Substitutions in a minibinder against a Phasmatodea lipocalin-family protein

The target is a lipocalin/cytosolic fatty-acid binding domain-containing protein from Phasmatodea.

Target sequence: MCPYLCGEGFQGLWYELRRQPNAFEPDSVCVTGDVAVTPQGGLTIVNRWYNTVSSQHVLLNGVLRRANNDSQDGRLIVKFTNTNTDVEYSVLGTDYDNYLVVWSCWASSVVNGVPQYTGYSWVLGRNKVLSQEALDAVSSIETSHNIDRTLYEDTRHDNCPINSST

Starting minibinder sequence: DDDDFNPFMISQIVQMVEQFKKKNGLKKHSKGDDVEELAKLLQKVFRKPGSSFRKIAKKLLNQ

Co-folded model of the target and the binder:
């Protein structure tokens, strides 16, 4: 468990291994995030996936920063460069070398004028398969945060379509 | 009002519209047929009614 965000520790490729169903990436496979360090010591991320309904490869560029530089809570902001819009994520736990558990909360409906919020979580890995030690660590994190693990869907990474657009 | 998409969805929609415009040779304006075609694509991808996407499709096709 890392109580602090280590910016360079996120560098490199992450596979999305499973996700709770959400409206943001239905029918998305081969989902990855590739994190790089900028010359100023900040982080960028390239999200790539294939959508099986549109038969299109998607690539989104973002700039990643701590939500509060004076706080080492797990909150991160991804600013998508094509829209200049922010999304907040919480890192619930990571060992940087194997697994990463991420959560985000969004308004999902309004009941009697009161916004209702739904949380969504993702499990990512440096490899397409997690070791048993990493799986146990992920399970412990999910349990401690009351994440409903029965909702998870596995993200497919086999037979990924080749991007031939250039 | 269907303009309240999550920012992650908005970024995807913008990229999909850019790909749609490139594939169909479109510039800064669009015909109603293009708006409806894009709205139907977005409906299939995000599993929402096509009416949810018509406004944003028209806006982005005309940029």
């Amino acid at each position: 468990m890392c109580p602090y965000l280590c910016g360079e520790g996120f560098q490199g490729l992450w596979y999305e291994l499973r996700r709770q169903p959400n409206a943001f990436e239905p029918d998305s496979v081969c989902v990855t995030g590739d994190v790089a360090v900028t010359p100023q010591g900040g982080l960028t991320i390239v999200n790539r996936w294939y959508n099986t309904v549109s038969s299109q490869h998607v690539l989104l560029n973002g700039v990643l920063r701590r939500a509060n530089n004076d706080s080492q809570d797990g909150r991160l902001i991804v600013k998508f460069t094509n829209t200049n819009t922010d999304v907040e994520y919480s890192v619930l736990g990571t060992d940087y070398d194997n697994y990463l558990v991420v959560w985000s909360c969004w308004a999902s409906s309004v009941v009697n004028g009161v916004p209702q919020y739904t949380g969504y979580s993702w499990v990512l890995g440096r490899n397409k398969v997690l070791s048993q030690e990493a799986l146990d660590a992920v399970s412990s994190i999910e349990t401690s945060h009351n994440i409903d693990r029965t909702l998870y869907e596995d993200t497919r990474h086999d037979n990924c379509p080749i991007n031939s657009s250039t | 009002d269907d303009d309240d998409f999550n920012p992650f969805m908005i970024s995807q929609i913008v990229q999909m519209v850019e790909q749609f415009k490139k594939k169909n040779g479109l510039k800064k304006h669009s015909k109603g047929d293009d708006v409806e075609e894009l709205a139907k694509l977005l409906q299939k991808v995000f599993r929402k009614p096509g009416s949810s996407f018509r406004k944003i499709a028209k806006k982005l096709l005309n940029q």

Nothing here is measured: every structure and every effect on binding is a computed prediction.

1. The predicted effect of Phe8→Ser/Ser11→Thr on binding is negative. In the starting design, Phe8 on the binder's first helix rests against target Phe24, Trp49, Leu60 and Phe80, while binder Ser11 hydrogen-bonds to target Asn82 and Thr83. The variant cannot be placed reliably on the target. A small polar serine probably covers that hydrophobic patch poorly, though threonine may share the blame. The starting design remains the incumbent, the best so far.

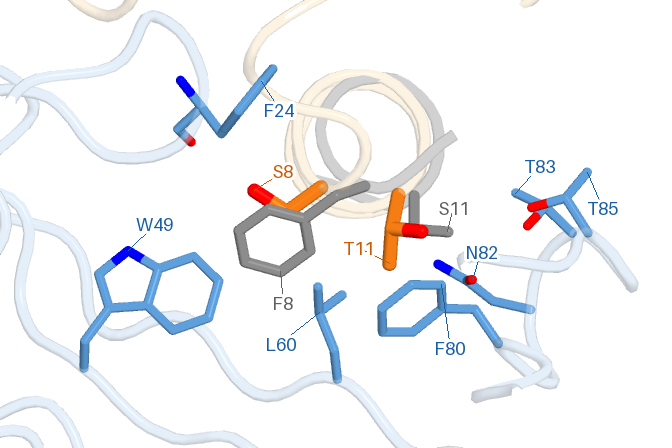
Phe8→Ser/Ser11→Thr laid onto the earlier pose near target Phe24, Trp49, Phe80 and Asn82, with old side chains gray, new ones orange and target residues blue. The close-ups each come from a single predicted structure, whose polar contacts are dashed; the text goes by what most predictions agree on, which may be fewer bonds.

2. Following Phe8→Ile, the binder is predicted to bind the target more strongly. Isoleucine keeps the contacts with target Phe24 and Phe80 and trades Trp49 and Leu60 for Val87 and Trp106. Binder Gln15 also loses target Val58. A compact, branched hydrophobe appears to fit this side of the patch better than a flat ring. This variant becomes the incumbent.

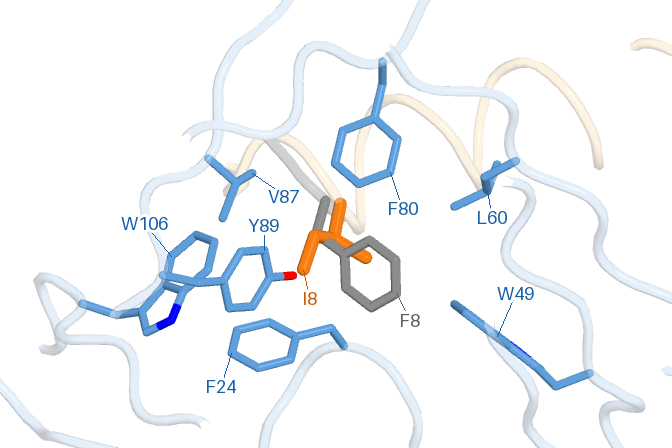
Phe8→Ile among target Phe24, Trp49, Leu60, Phe80, Val87 and Trp106.

3. Asn6→Arg/Ile8→Val sends predicted affinity sharply down, and the modelled placement becomes uncertain. In the incumbent, Asn6, in the loop before the first helix, lies against target Phe24 and Trp106, both shared with binder Ile8. Arginine may be too long for that corner, or valine too short to fill it. Both are discarded.

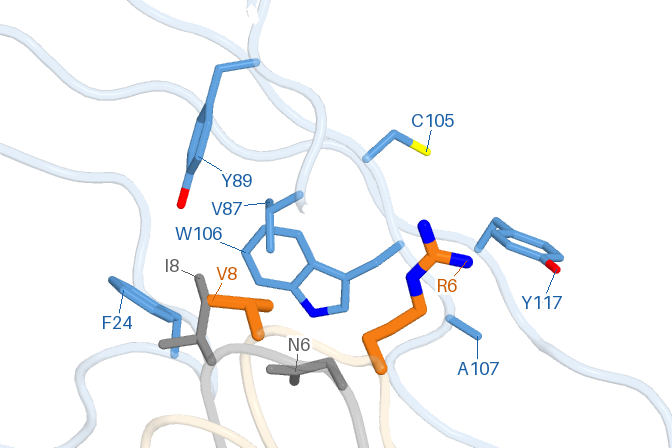
Asn6→Arg/Ile8→Val near target Phe24, Val87 and Trp106.

4. The computed effect of Asn6→Gly/Phe46→Leu is strongly negative, leaving no dependable binding geometry. Glycine removes the side chain that meets target Phe24 and Trp106 and may loosen the start of the helix. Phe46, on the binder's second helix, only grazes target Ala23, Phe24 and Pro26, but its ring could also support the binder's fold. Either change could be responsible, and the incumbent stays.

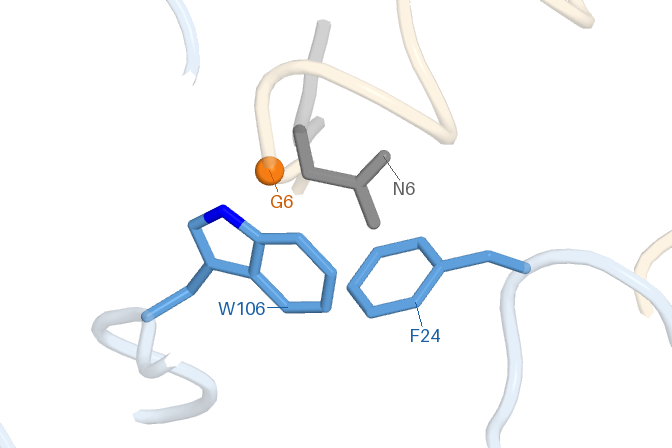
Asn6→Gly beside target Phe24 and Trp106.

5. Following Ile10→Ala/Phe46→Ala, the binder is expected to bind much more weakly, and its position on the target is unresolved. Binder Ile10 merely brushes target Thr83, and binder Phe46 is similarly peripheral, so direct contacts explain little. Removing large hydrophobic side chains may instead undermine the packing between the binder's helices. Neither alanine is kept.

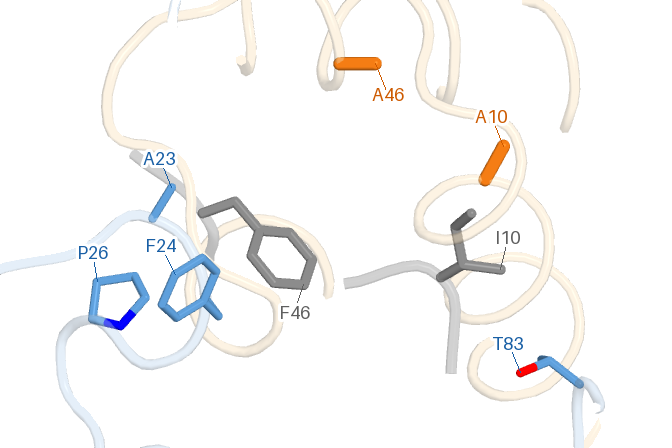
Ile10→Ala/Phe46→Ala laid onto the earlier pose near target Ala23, Phe24, Pro26 and Thr83.

6. Met9→Ile/Ser11→Ala moves predicted affinity up. Binder residue 9 keeps target Phe24 but lets go of Ala23. Binder Ala11 gives up serine's side-chain hydrogen bonds to target Asn82 and Thr83, yet retains the backbone bond to Asn82 and the contacts with Leu60 and Phe80. The hydroxyl thus seems dispensable, and alanine may suit both the helix and its nonpolar neighbours. The pair enters the incumbent with shared credit.

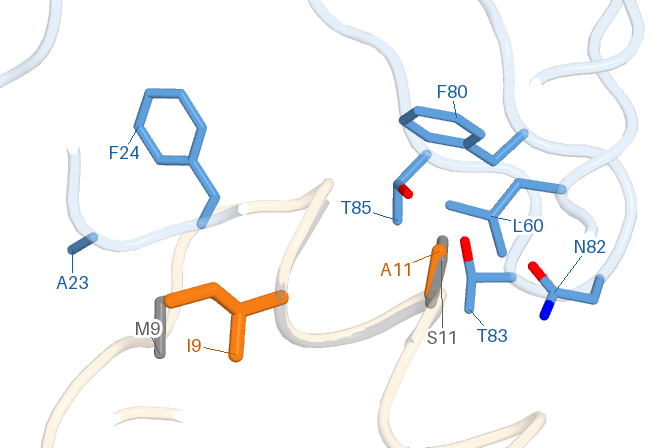
Met9→Ile/Ser11→Ala near target Ala23, Phe24, Leu60, Phe80 and Asn82.

7. The modelled effect of Val14→Thr/Met16→His on binding is negative. Binder Val14 leans on target Thr83, whereas the more polar threonine makes no lasting contact. Binder His16 only skims target Ser54, Gln56 and Val58, little more than methionine does at Gln56. Elsewhere, binder Gln12 gains target Leu60 and binder Lys44 loses target Val53. The lost valine contact is a plausible cost, and the incumbent is unchanged.

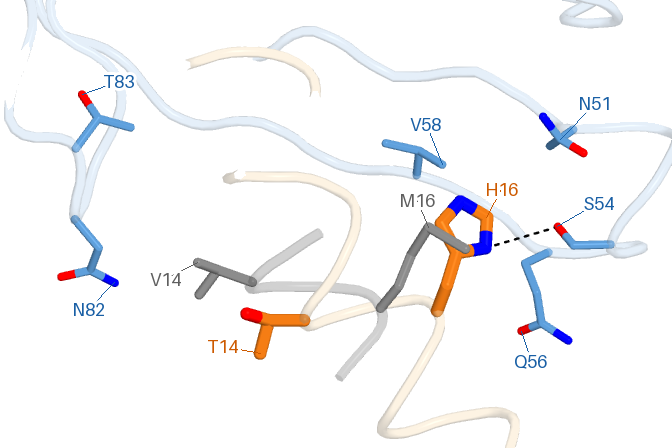
Val14→Thr/Met16→His near target Ser54, Gln56, Val58 and Thr83.

8. Following Gln12→Tyr/Met16→His, the binder is predicted to bind more tightly. Binder Gln12 hydrogen-bonds to the backbone of target Phe24 and touches Trp49. Tyrosine gives up that bond but spreads across Phe24, Trp49, Leu60 and Phe80, the patch covered by the original Phe8. Binder His16 now settles against target Asn51 and Val58, and binder Gln15 gains a hydrogen bond to target Asn82. An aromatic ring plausibly suits this broad hydrophobic surface, though the tyrosine is not tested alone. Both substitutions join the incumbent.

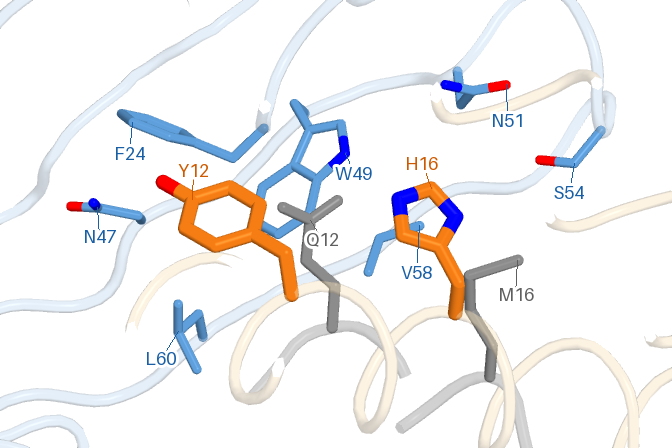
Gln12→Tyr/Met16→His beside target Phe24, Trp49, Asn51, Val58 and Leu60.

9. With Phe20→Leu/Val45→Ile, predicted affinity falls steeply. Binder residue 20 has no persistent target contact in either form. On the second helix, Ile45 adds a backbone hydrogen bond to target Asn51 but loses valine's contact with Val53. The whole binder shifts, and its Ala11 loses the backbone bond to target Asn82. A new hydrogen bond evidently does not guarantee a better design, and the incumbent stands.

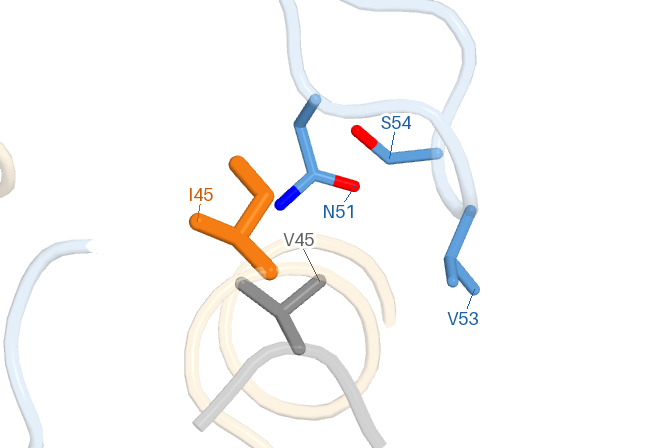
Val45→Ile beside target Asn51, Val53 and Ser54.

10. The predicted effect of Arg47→Leu on binding is strongly negative. Arg47, in the loop after the binder's second helix, lies against target Pro26 and forms a salt bridge with Asp27. Leucine cannot pair with that negative charge, and the variant finds no reliable placement. This single substitution suggests that the arginine anchors one edge of the interface, and it stays.

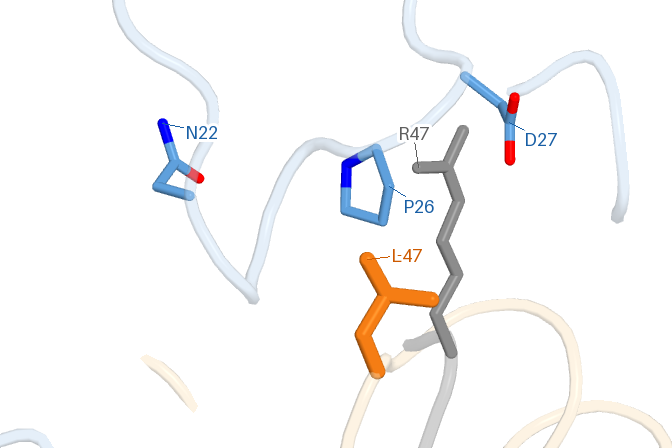
Arg47→Leu near target Asn22, Pro26 and Asp27.

11. Following Phe20→Leu alone, the binder is expected to bind far more weakly. Neither side chain holds a contact with the target, yet binder Ala11 again loses its bond to target Asn82, and binder Tyr12 loses target Phe24 and Leu60, despite some gains nearby. Phe20 probably acts indirectly, by supporting the binder's shape. This substitution could account for the loss in variant 9, leaving Ile45 unjudged. The incumbent keeps Phe20.

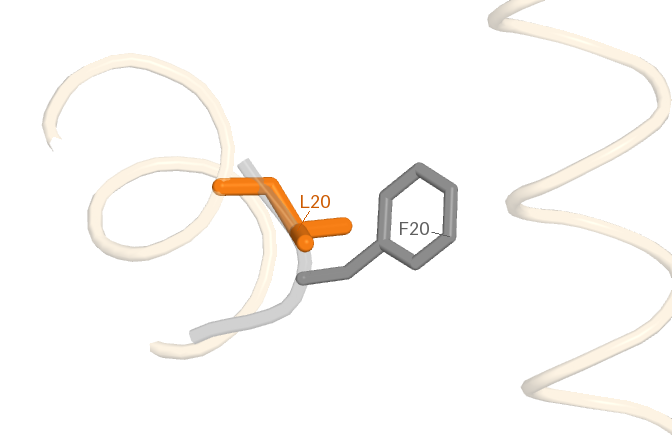
Phe20→Leu, with no target residue close enough to be drawn.

12. Phe20→Leu/Phe46→Tyr brings predicted affinity far down. In the incumbent, binder Phe46 now sits against target Phe24, but tyrosine meets Pro26 instead. Binder Tyr12 loses target Phe80, and binder Val45 loses target Asn51. Since Leu20 is costly by itself, this variant reveals little about the tyrosine. Neither is carried forward.

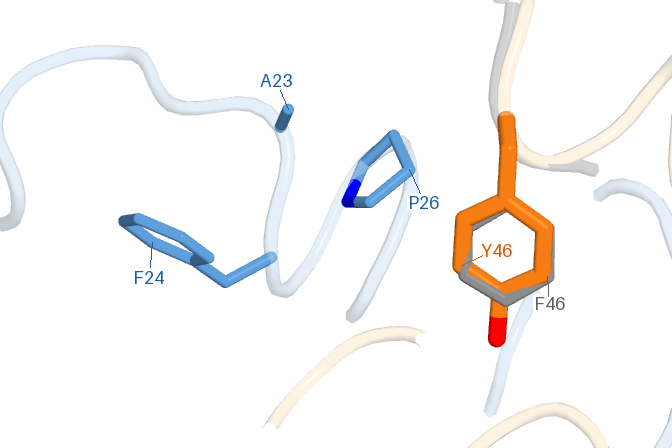
Phe46→Tyr near target Ala23, Phe24 and Pro26.

13. The computed effect of Asn6→Pro/Phe46→Tyr is strongly negative. Binder Pro6 rests on target Ala107, which asparagine only brushes. Binder Tyr46 again exchanges target Phe24 for Pro26, and this time binder Arg47 loses its own contact with Pro26. The recurring exchange casts suspicion on the tyrosine, although proline's rigidity could also matter. The incumbent holds.

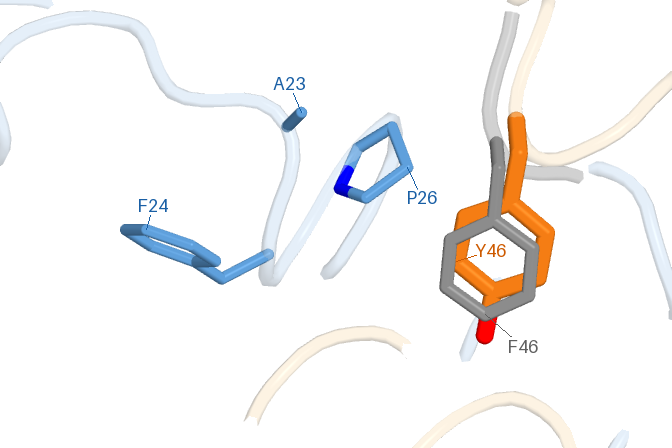
Phe46→Tyr, from the variant that also carries Asn6→Pro, beside target Ala23, Phe24 and Pro26.

14. Following Ile9→Met/Glu18→Lys, the binder is predicted to bind more strongly. Binder residue 9 returns to its original methionine and contacts target Phe24 rather than Ala23, where a flexible, sulfur-containing chain may fit the aromatic ring well. Binder residue 18 has no stable target contact before or after, so contacts cannot explain any benefit from the charge reversal. The two pass together into the incumbent.

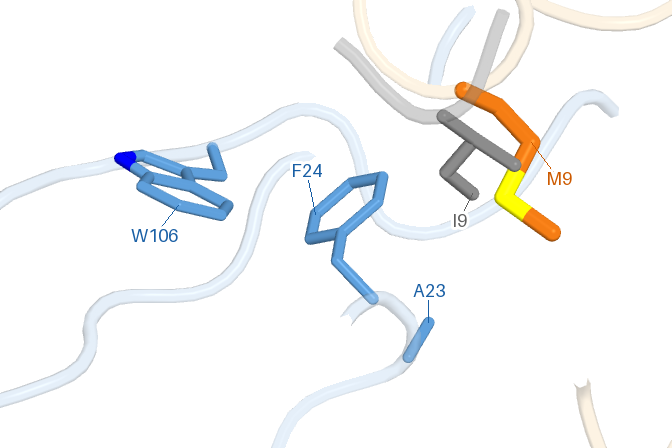
Ile9→Met near target Ala23, Phe24 and Trp106.

15. Ala11→Lys/Phe46→Met lowers predicted affinity greatly, and no trustworthy arrangement of the complex emerges. Binder Ala11 sits close against target Phe80, with its backbone bonded to Asn82, so a long charged lysine probably has little room. Methionine also removes the binder ring that meets target Phe24. Their effects cannot be separated, and both are dropped.

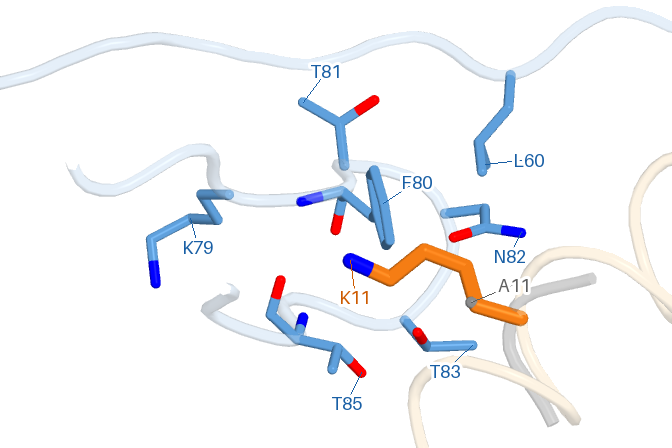
Ala11→Lys laid onto the earlier pose near target Leu60, Phe80, Asn82 and Thr83.

16. The predicted effect of Asn6→Pro on binding is about neutral. In the present incumbent, binder Asn6 hydrogen-bonds to the backbone of target Ala107, while proline keeps no regular contact. Binder Ile8 and Ala11 gain target Phe80 and Leu60 respectively, as Met9 loses target Phe24 and Tyr12 loses Phe80. The hydrogen bond appears expendable, which points toward Tyr46 as the problem in variant 13. Without a clear gain, Asn6 stays.

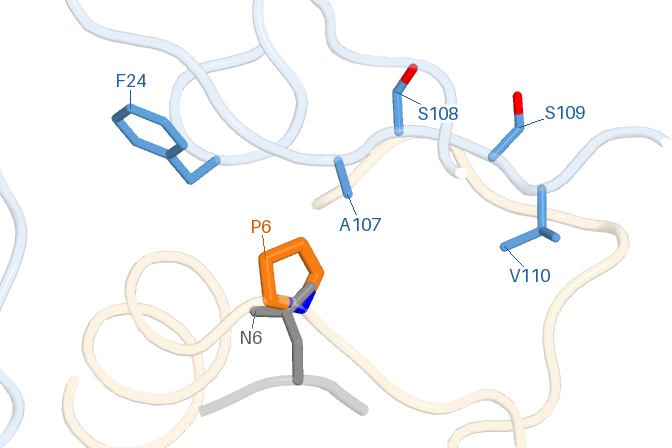
Asn6→Pro near target Phe24, Ala107 and Ser108.

17. Following Phe46→Tyr alone, the binder is expected to bind much more weakly. Its ring once more leaves target Phe24 for Pro26. Binder His16 loses both its hydrogen bond and its packing with target Trp49, bonding to Ser54 instead, and binder Tyr12 loses target Phe80. The added hydroxyl is the only chemical difference, suggesting that this site has little tolerance for extra length or polarity. Phe46 is retained.

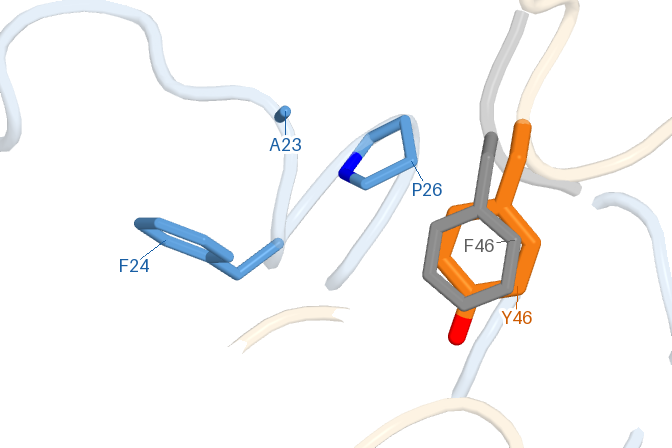
Phe46→Tyr as a single substitution beside target Ala23, Phe24 and Pro26.

18. Ser30→Ala/Arg47→Lys moves predicted affinity down. Binder residue 30 lies in a loop and does not engage the target in either form. Binder Lys47 preserves the contact with target Pro26 and the salt bridge to Asp27, although binder Tyr12 and His16 lose packing with target Phe80 and Trp49 respectively. Arginine's broader charged group may hold the geometry better, or alanine may disturb its loop. The incumbent remains.

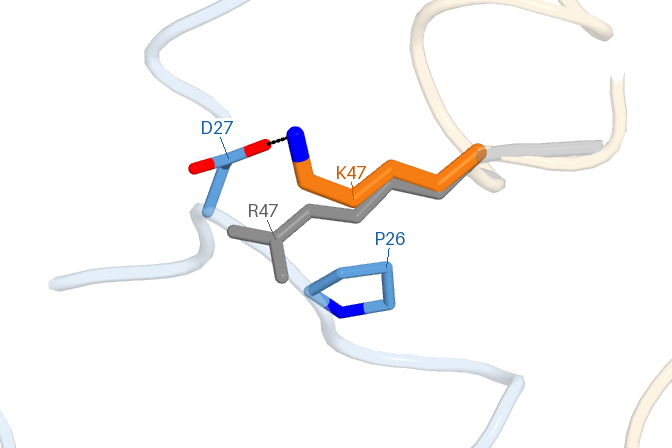
Arg47→Lys beside target Pro26 and Asp27.

The best design overall is variant 14, which carries Phe8→Ile/Ser11→Ala/Gln12→Tyr/Met16→His/Glu18→Lys relative to the start. It is predicted to bind far better than the starting design, with a confidently modelled interface.

Final minibinder sequence: DDDDFNPIMIAYIVQHVKQFKKKNGLKKHSKGDDVEELAKLLQKVFRKPGSSFRKIAKKLLNQ

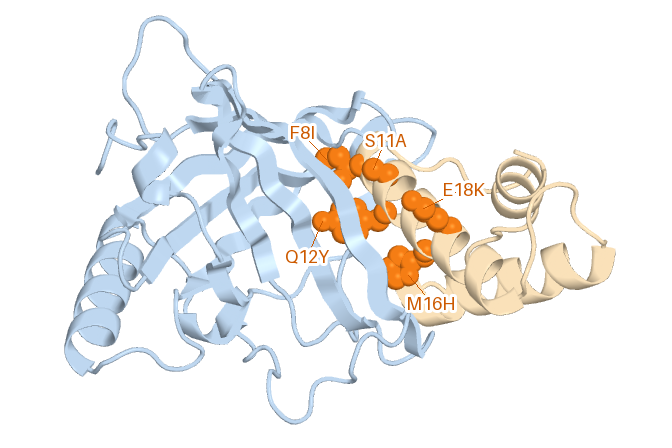
The whole final complex, with the target pale blue, the binder pale orange and side chains that differ from the start as orange spheres.

Against this target, the predictions favor a first helix that covers the hydrophobic surface around target Phe24, Trp49, Leu60, Phe80, Val87 and Trp106. The preferred binder residues are a branched hydrophobe, isoleucine, at 8, methionine at 9, a small alanine at 11 and an aromatic tyrosine at 12. Further along, polar side chains fit: binder Gln15 hydrogen-bonds to target Leu59 and Asn82, and binder His16 to target Trp49. Of the adopted substitutions, only Ile8 is supported by a test on its own.

Beyond that helix, the predictions favor keeping binder Phe46 against target Phe24 and a positive charge at 47, preferably arginine, against target Asp27. They also favor keeping binder Phe20, although it makes no direct contribution to the interface. Leucine at 20 or 47 and tyrosine at 46 each carry a large predicted penalty alone. Serine or valine at 8, threonine or lysine at 11 and threonine at 14 also look worth avoiding, though that evidence comes only from paired substitutions.